# Substitutions in a nanobody designed against a shrimp cystatin-like protein

The target, a cystatin-like protein from Penaeus vannamei: MMMTGGISDAKPFSEEVQQLLEAVKSELEEKLGKKLDRFQLVSYKTQVVAGTNYFAKMDIGGEELVHMRVYRNLQGEVSLHSHQHPKTREEDIEYF

The starting binder, a 124-residue nanobody: QVQLQESGGGLEQAGDSLRLSCAASGLTENILMMGWFRQAPGKEREFVAYITYRDGSTYYTNSVKGRFTISRDNAKNTVYLQMNSLKPEDTAVYYCARWVTERRGGWVKIYRYWGQGTQVTVSS

Computed backbone of the complex, before any changes:
């Protein structure tokens, strides 16, 4: 069964979540092949596991968005798992 | 060991301006971002603004947008908060914050350090 349970509804901007995403921004830039002058969390969803998966919609400027999946373990360490690009503002966050 | 020291707090009248400074001594590497929080009497400490160390990107909580400006001087290891058009609701102890990272095998740990706070009081 594809996992669709346990993922939250969309949540608005959170400073705490923004900081987690800033910590892995450079790795995302590397994967995108470009530097991001804008990197603004629009919304996110969470999934509780042994830790938390964050699925975040990021405004990167120029009407261009990225969805990021970031894992935060129980020790508070974060890792960039995967991303989807390009995305539009209207596209909803889905599991990936 | 990072030590953060705020300065510039004081008593102002509504509509006035005030500039806060926060100088850091100690850890100057792996800085992710710097910012300001505030705590009004009887309330939880709330986020005000941050600025990223490397590229200077900023974010402001809604209640201060257009009135407050965060900036930094990386050479002086200092972050500033310019507070214009002050309101009585801005009355709080303002704390500077610094986020640093430690990276290990694809993992990032984030440490946040706090200053001691500086009082801002705005009377009508």
């Amino acid at each position: 069964m594809m996992m669709t349970g346990g993922i939250s509804d969309a949540k608005p901007f959170s400073e705490e979540v923004q900081q987690l995403l800033e910590a892995v921004k450079s790795e995302l830039e590397e994967k995108l092949g470009k530097k991001l002058d804008r990197f603004q969390l629009v919304s996110y969803k969470t999934q509780v596991v042994a830790g938390t998966n964050y699925f975040a919609k990021m405004d990167i400027g120029g009407e261009e968005l990225v969805h990021m999946r970031v894992y935060r373990n129980l020790q508070g360490e974060v890792s960039l798992h995967s991303h989807q690009h390009p995305k539009t503002r209207e596209e909803d966050i889905e599991y990936f | 060991q990072v030590q953060l020291q705020e300065s510039g707090g004081g008593l102002e009248q509504a509509g006035d301006s005030l500039r806060l400074s926060c100088a850091a001594s100690g850890l100057t590497e792996n800085i992710l971002m710097m910012g300001w929080f505030r705590q009004a009497p009887g309330k939880e400490r709330e986020f005000v603004a941050y600025i990223t160390y490397r590229d200077g990107s900023t974010y402001y909580t809604n209640s201060v947008k257009g009135r407050f400006t965060i900036s930094r001087d990386n050479a002086k290891n200092t972050v500033y908060l310019q507070m214009n058009s002050l309101k009585p609701e801005d009355t709080a102890v303002y704390y500077c914050a610094r986020w640093v990272t430690e990276r290990r095998g694809g993992w990032v740990k984030i440490y946040r350090y706090w200053g001691q706070g500086t009082q801002v009081t705005v009377s009508s």

The site centred on a helical stretch of the target, from E15 to E29. The nanobody's CDR1 and CDR2 met this helix, with CDR2 also reaching target F13, K35 and Q40. CDR3 touched the helix too, and lay against strand residues Y71, N73 and E77 to S79.

All structures and binding changes here came from a prediction model, not from measurement. Residues are numbered sequentially along each chain, without an antibody numbering scheme. Every substitution was made in the binder, and each mutant was compared with its parent, the best design up to that point.

## 1. Y50F

Y50F was predicted to strengthen the interface. In CDR2, the tyrosine had rested against target Q18, whereas phenylalanine also reached E15 and Q19. Removing the hydroxyl probably let the ring settle against the hydrocarbon portions of these polar side chains. This mutant became the parent.

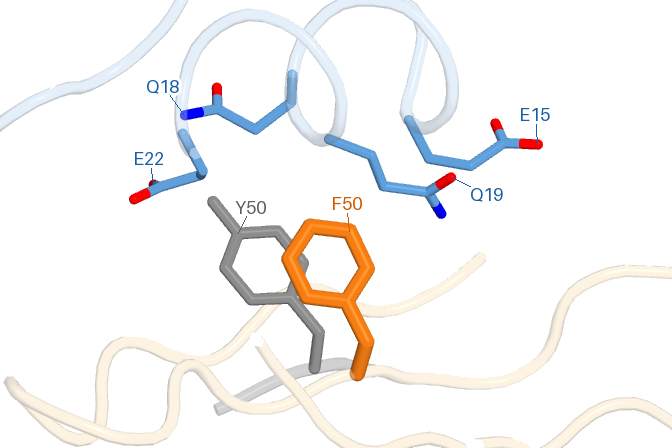
Y50F beside target E15, Q18, Q19 and E22, with the old side chain gray, the new one orange and target residues blue. The close-ups each come from a single predicted structure, whose polar contacts are dashed; only those that persist from model to model count as bonds in the text.

## 2. R54D, G106K, V108F

Modelling suggested that with R54D, G106K and V108F the binder lost affinity. In CDR2, D54 paired with target K25 but gave up arginine's salt bridge to E29. In CDR3, K106 lacked glycine's backbone hydrogen bond to target S79, and F108 reached V24. Binder R103 traded its hydrogen bond to the target A23 backbone for a salt bridge with E27. No single cause could be separated out.

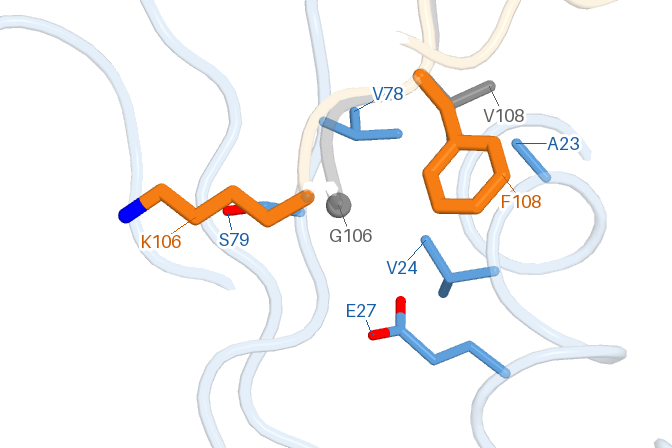
V108F and G106K near target A23, V24, E27, V78 and S79.

## 3. F50L, T52N, Y59S

Grafting F50L, T52N and Y59S onto the parent greatly loosened its predicted grip. L50 made no lasting contact, and S59 only grazed target Q40, where tyrosine had touched F13 and hydrogen-bonded to Q18 and E22. N52 gained a hydrogen bond to target E22, but this apparently could not make up for removing both aromatic rings from CDR2.

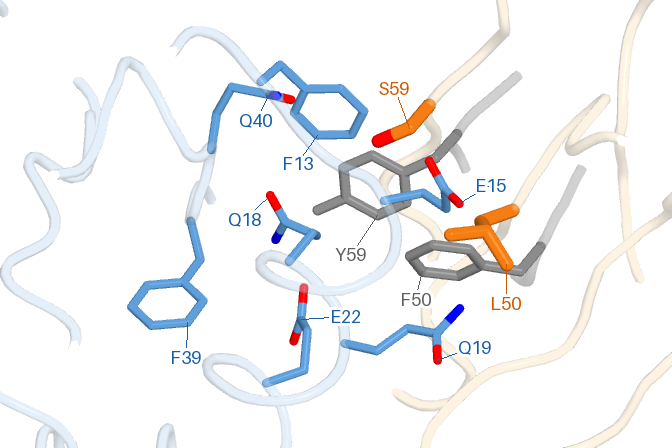
Y59S and F50L with target F13, E15, Q18, Q19, E22 and Q40.

## 4. F50Y, D55S, W99L, R103T

The mutant carrying F50Y, D55S, W99L and R103T was expected to associate less readily than the parent. Besides undoing the first gain, it lost the salt bridge from binder D55 to target K25, and the hydrogen bonds from W99 to target Q19 and from R103 to the A23 backbone. Binder R112 picked up a hydrogen bond to Q19, seemingly too little compensation.

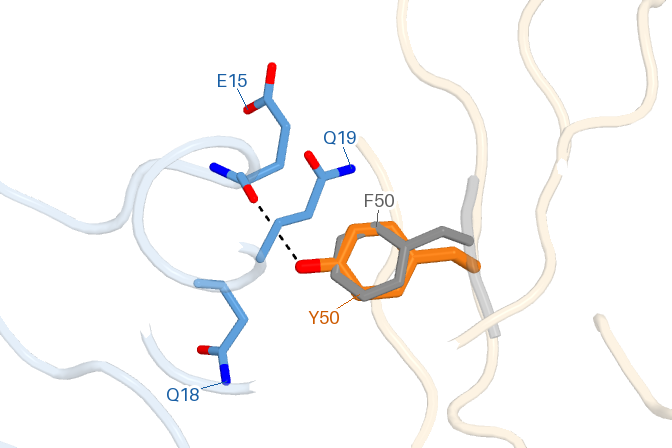
F50Y beside target E15, Q18 and Q19.

## 5. V108L

In the simulated complex, V108L was computed to bind far less favorably than the parent. Leucine kept the backbone hydrogen bond to target V78 and added contact with A23, while binder R103 lost its hydrogen bond to A23. The longer side chain may have crowded CDR3 where it met both helix and strand.

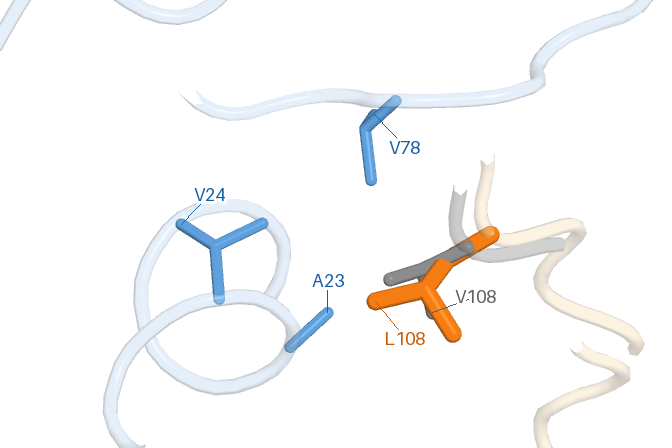
V108L among target A23, V24 and V78.

## 6. L32F, W107I, K109Y, R112P

According to the model, L32F, W107I, K109Y and R112P together likely diminished binding severely. The complex could not be placed reliably, so the new contacts were unknown. In the parent, W107 had covered target Y71, N73 and E77 to S79, K109 had leaned on E77, and L32 had met E22 and A23. Losing the broad ring was one plausible cause, and proline could also have distorted CDR3.

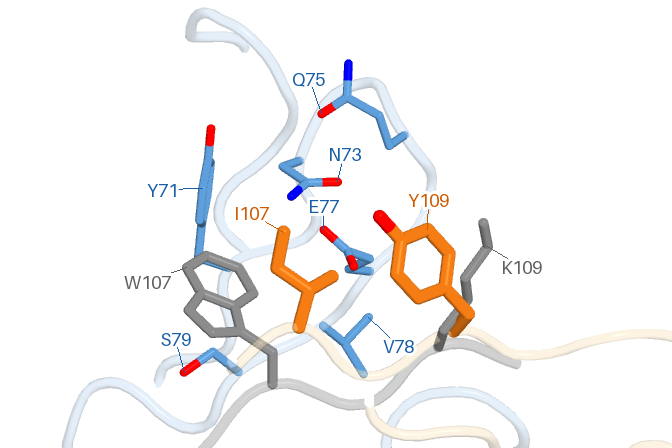
W107I and K109Y, laid onto the parent's pose, with target Y71, N73, Q75, E77, V78 and S79.

## 7. R103Y

Under R103Y, the predicted interface became much weaker. Arginine had hydrogen-bonded to the backbone of target A23, which tyrosine merely brushed, although binder R54 gained a hydrogen bond to target S26. A flexible, positive side chain may suit this glutamate-rich helix better than a rigid ring.

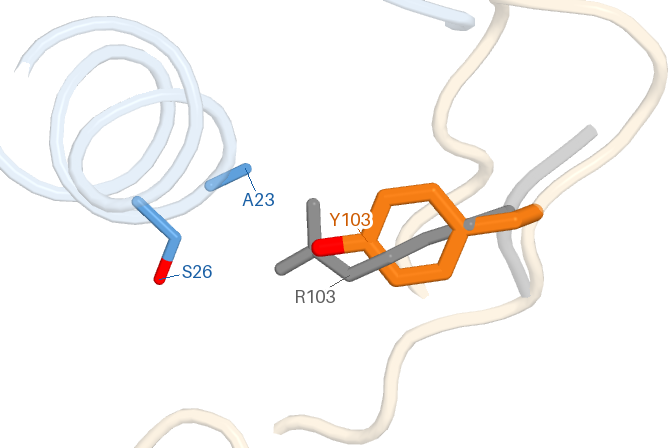
R103Y near target A23 and S26.

## 8. F50Y, S57Q, Y59L, V108Y

With F50Y, S57Q, Y59L and V108Y, modelling indicated a large loss of affinity. New hydrogen bonds formed from Y50 to target E22, from Q57 to K25 and the L36 and D37 backbone, and from Y108 to E27. However, L59 kept only its contact with target F13, binder T52 left E22, and R103 let go of A23. Extra hydrogen bonds evidently did not ensure a better fit.

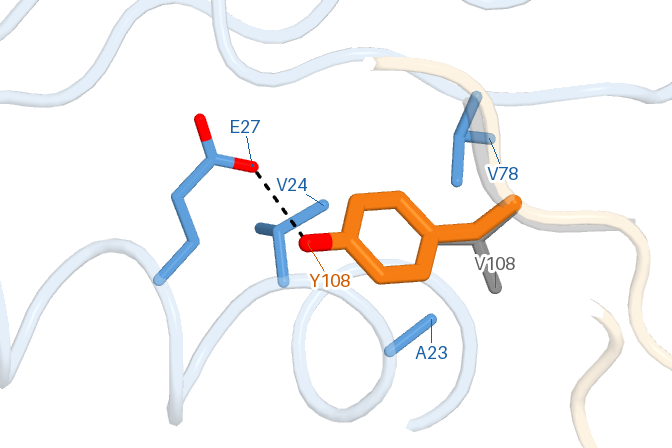
V108Y among target A23, V24, E27 and V78.

## 9. M33A, F50Y, R54Y, W107F

Adding M33A, F50Y, R54Y and W107F sharply loosened the predicted grip, and the model found no dependable binding arrangement. These substitutions touched CDR1 where it met target Q19 and E22, CDR2 along the helix, and the CDR3 ring on the strands. Without a trustworthy structure, the loss could not be traced to any one of them.

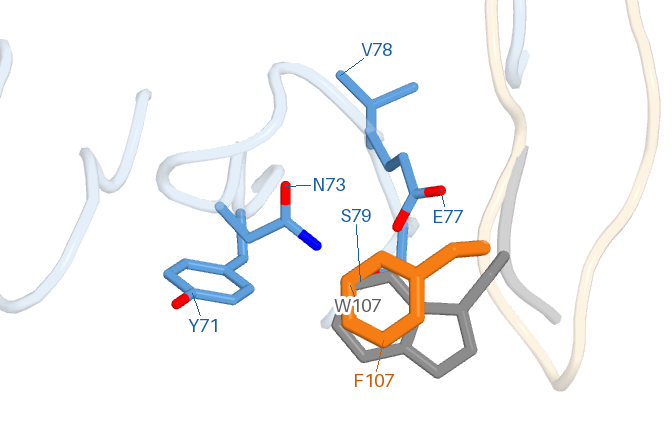
W107F with target Y71, N73, E77, V78 and S79.

## 10. M33A, Y59F, G106K, W107F

The combination of M33A, Y59F, G106K and W107F was predicted to associate more readily, and it became the parent. F59 lay against target F13, Q18 and Q40 without tyrosine's hydrogen bonds, and F107 covered the same strand residues as tryptophan. A33 and K106 made only faint contact, and binder R103 lost its bond to target A23, so that bond was not indispensable.

No substitution could take sole credit. Still, M33A and W107F had also appeared in mutant 9, which suggests that its trouble lay with F50Y, R54Y or the particular combination.

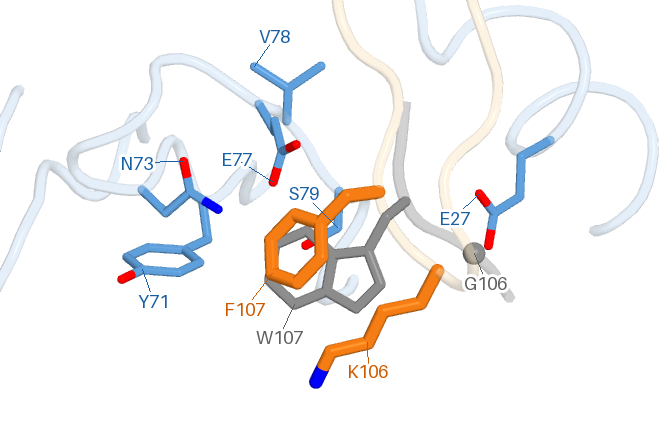
W107F and G106K near target E27, Y71, N73, E77, V78 and S79.

## 11. E29F, S57G, Y111E

In simulation, the mutant with E29F, S57G and Y111E was predicted to bind more favorably, and all three were carried forward. Binder positions 29 and 111 had no lasting target contact before or after, and S57G removed only a faint touch on target D37. The contacts did not explain the gain, though an indirect effect on loop shape was possible.

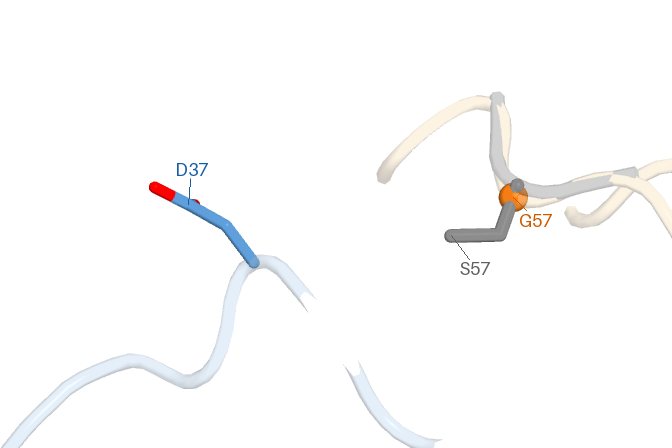
S57G near target D37.

## 12. T52S

The model indicated that T52S likely diminished binding. Threonine had nestled against target E22, whereas serine hydrogen-bonded to it, and binder D55 now sat near the like charge of E22 instead of target E29. As with N52 in mutant 3, a hydrogen bond here came without an overall gain. Threonine's methyl group may have provided the more useful fit.

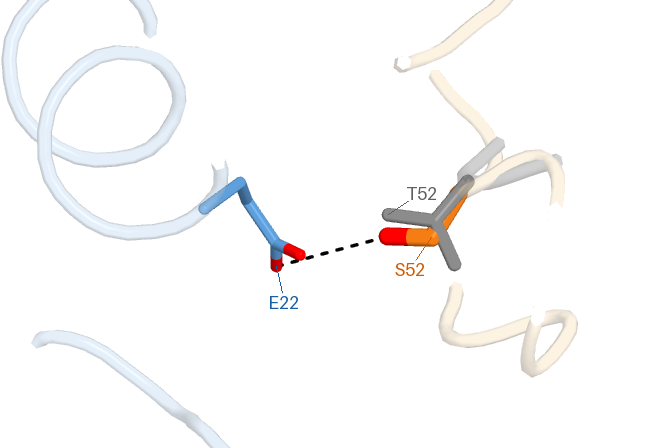
T52S beside target E22.

## 13. F50I, F107Y, V108L, K109S

Under F50I, F107Y, V108L and K109S, the predicted interface weakened drastically, and the binder's placement became uncertain. The mutant gave up the ring facing target E15, Q18 and Q19 while altering the CDR3 segment along the strand. V108L had already been costly alone, so this result said little about tyrosine at 107.

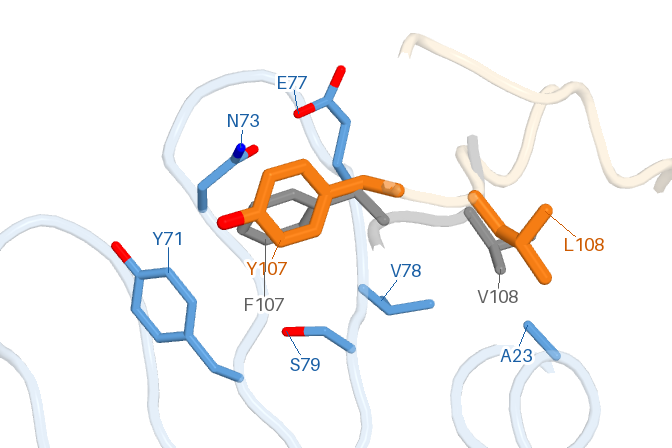
F107Y and V108L with target A23, Y71, N73, E77, V78 and S79.

## 14. R54S

Modelling suggested that R54S cost the binder affinity. Arginine had sat near the like charges of target K25 and K35, but it also formed a salt bridge with target E29. Serine removed both features and hydrogen-bonded to K25. The salt bridge was apparently worth more than the relief from repulsion, consistent with mutant 2.

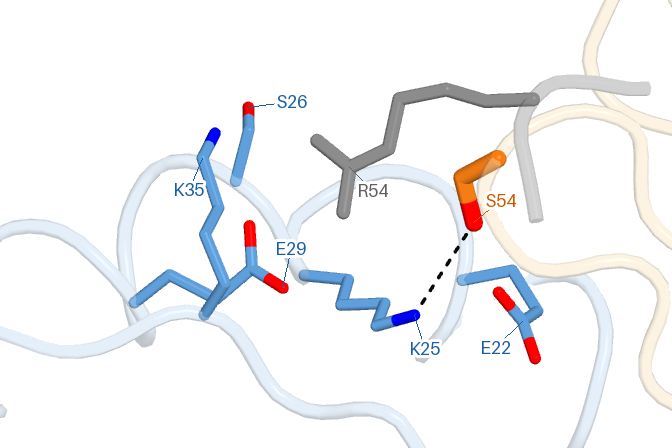
R54S among target E22, K25, S26, E29 and K35.

## 15. F59Q

Placing F59Q on the parent loosened its predicted grip. Glutamine still touched target F13 and Q18, and it hydrogen-bonded to Q40. A flat aromatic face probably fills this patch better, which would also fit the results with serine and leucine here.

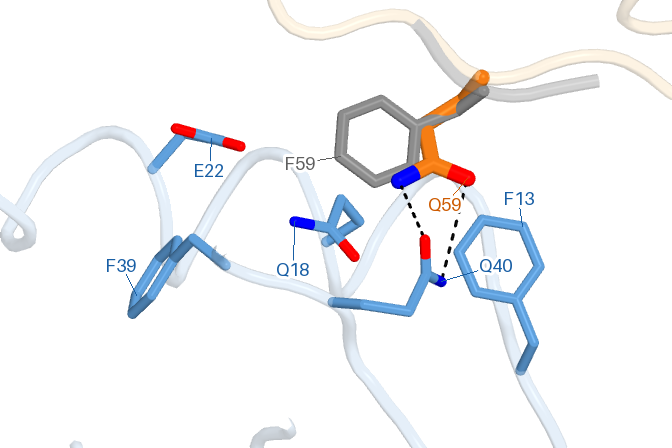
F59Q with target F13, Q18, E22, F39 and Q40.

## 16. R54S, K106G, F107K

The R54S, K106G and F107K mutant was expected to associate far less readily. Of the strand surface that phenylalanine had covered, K107 retained only target E77, and binder K109 lost its contact there. Binder R103 and V108 regained contact with target A23, to little avail. Since R54S alone had cost less, the CDR3 changes probably added to the damage, most plausibly through the missing ring.

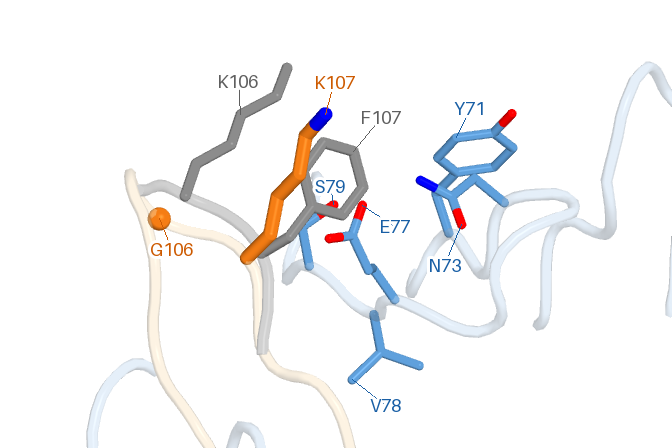
F107K and K106G near target Y71, N73, E77, V78 and S79.

## 17. F59Y, W99Y, I110F

With F59Y, W99Y and I110F, the modelled complex formed less favorably. Y59 hydrogen-bonded to target Q18, E22 and the F39 backbone, and Y99 to E15. Meanwhile F110 only skimmed target L20 and R72, where isoleucine had sat snugly against L20 and A23. That lost nonpolar fit may have outweighed the polar gains, though it was not tested alone.

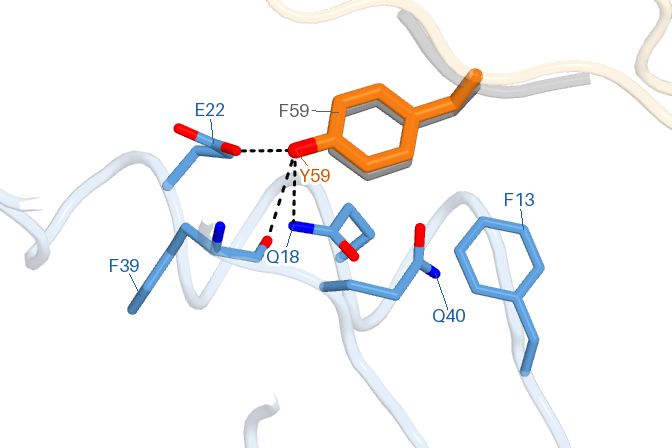
F59Y with target F13, Q18, E22, F39 and Q40.

## 18. V108G

By the model's account, V108G likely diminished binding greatly. The backbone hydrogen bond to target V78 survived, but neighbouring binder F107 lost contact with target N73. Branched valine favors an extended backbone and may have braced the loop, whereas glycine would leave it flexible and larger residues might crowd it.

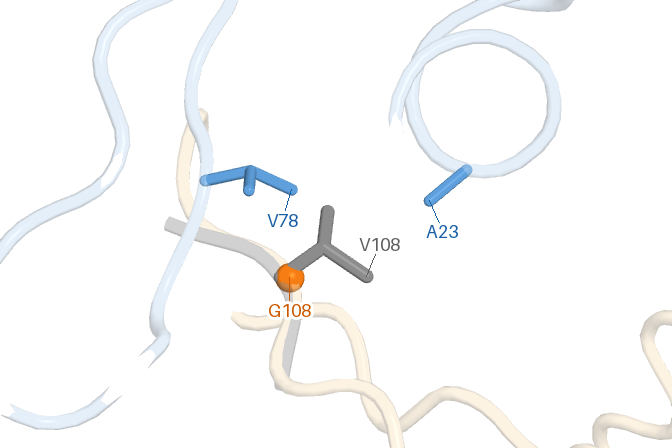
V108G near target A23 and V78.

## The final design and what the target wants

The best design was mutant 11, which carried E29F, M33A, Y50F, S57G, Y59F, G106K, W107F and Y111E. It was predicted to bind far better than the starting nanobody, with a confidently modelled interface.

Its sequence: QVQLQESGGGLEQAGDSLRLSCAASGLTFNILAMGWFRQAPGKEREFVAFITYRDGGTFYTNSVKGRFTISRDNAKNTVYLQMNSLKPEDTAVYYCARWVTERRGKFVKIERYWGQGTQVTVSS

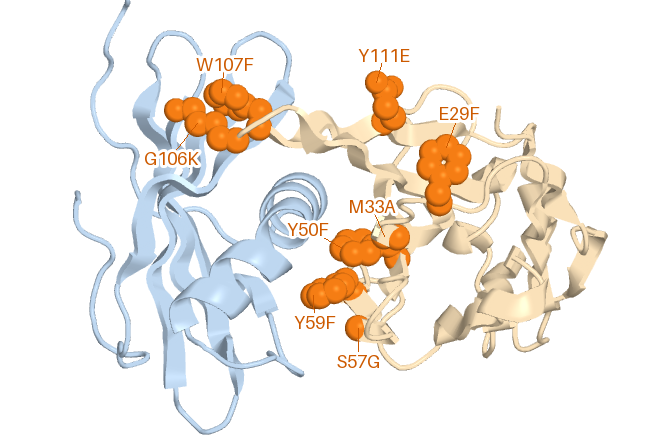
The whole final complex, with the target pale blue, the binder pale orange and side chains that differ from the start shown as orange spheres.

The predictions favored aromatic rings at three binder positions: 50 against target E15, Q18 and Q19; 59 against F13, Q18 and Q40; and 107 across Y71, N73 and E77 to S79. Phenylalanine served at all three, although its advantage over tyrosine was isolated only at 50. They also favored valine at 108, whose backbone paired with target V78, and threonine at 52, against E22. With weaker evidence, they supported aliphatic L32 and I110 beside target A23, and W99 on Q19.

Among charged residues, the predictions favored R54, paired with target E29, and arginine over tyrosine at 103. The final design also kept salt bridges from D55 to target K25 and from R104 to E77, though neither was tested alone.

The changes to avoid, in these predictions, were replacing the rings with aliphatic or polar side chains, making position 108 larger or smaller, and trading a close fit for extra hydrogen bonds.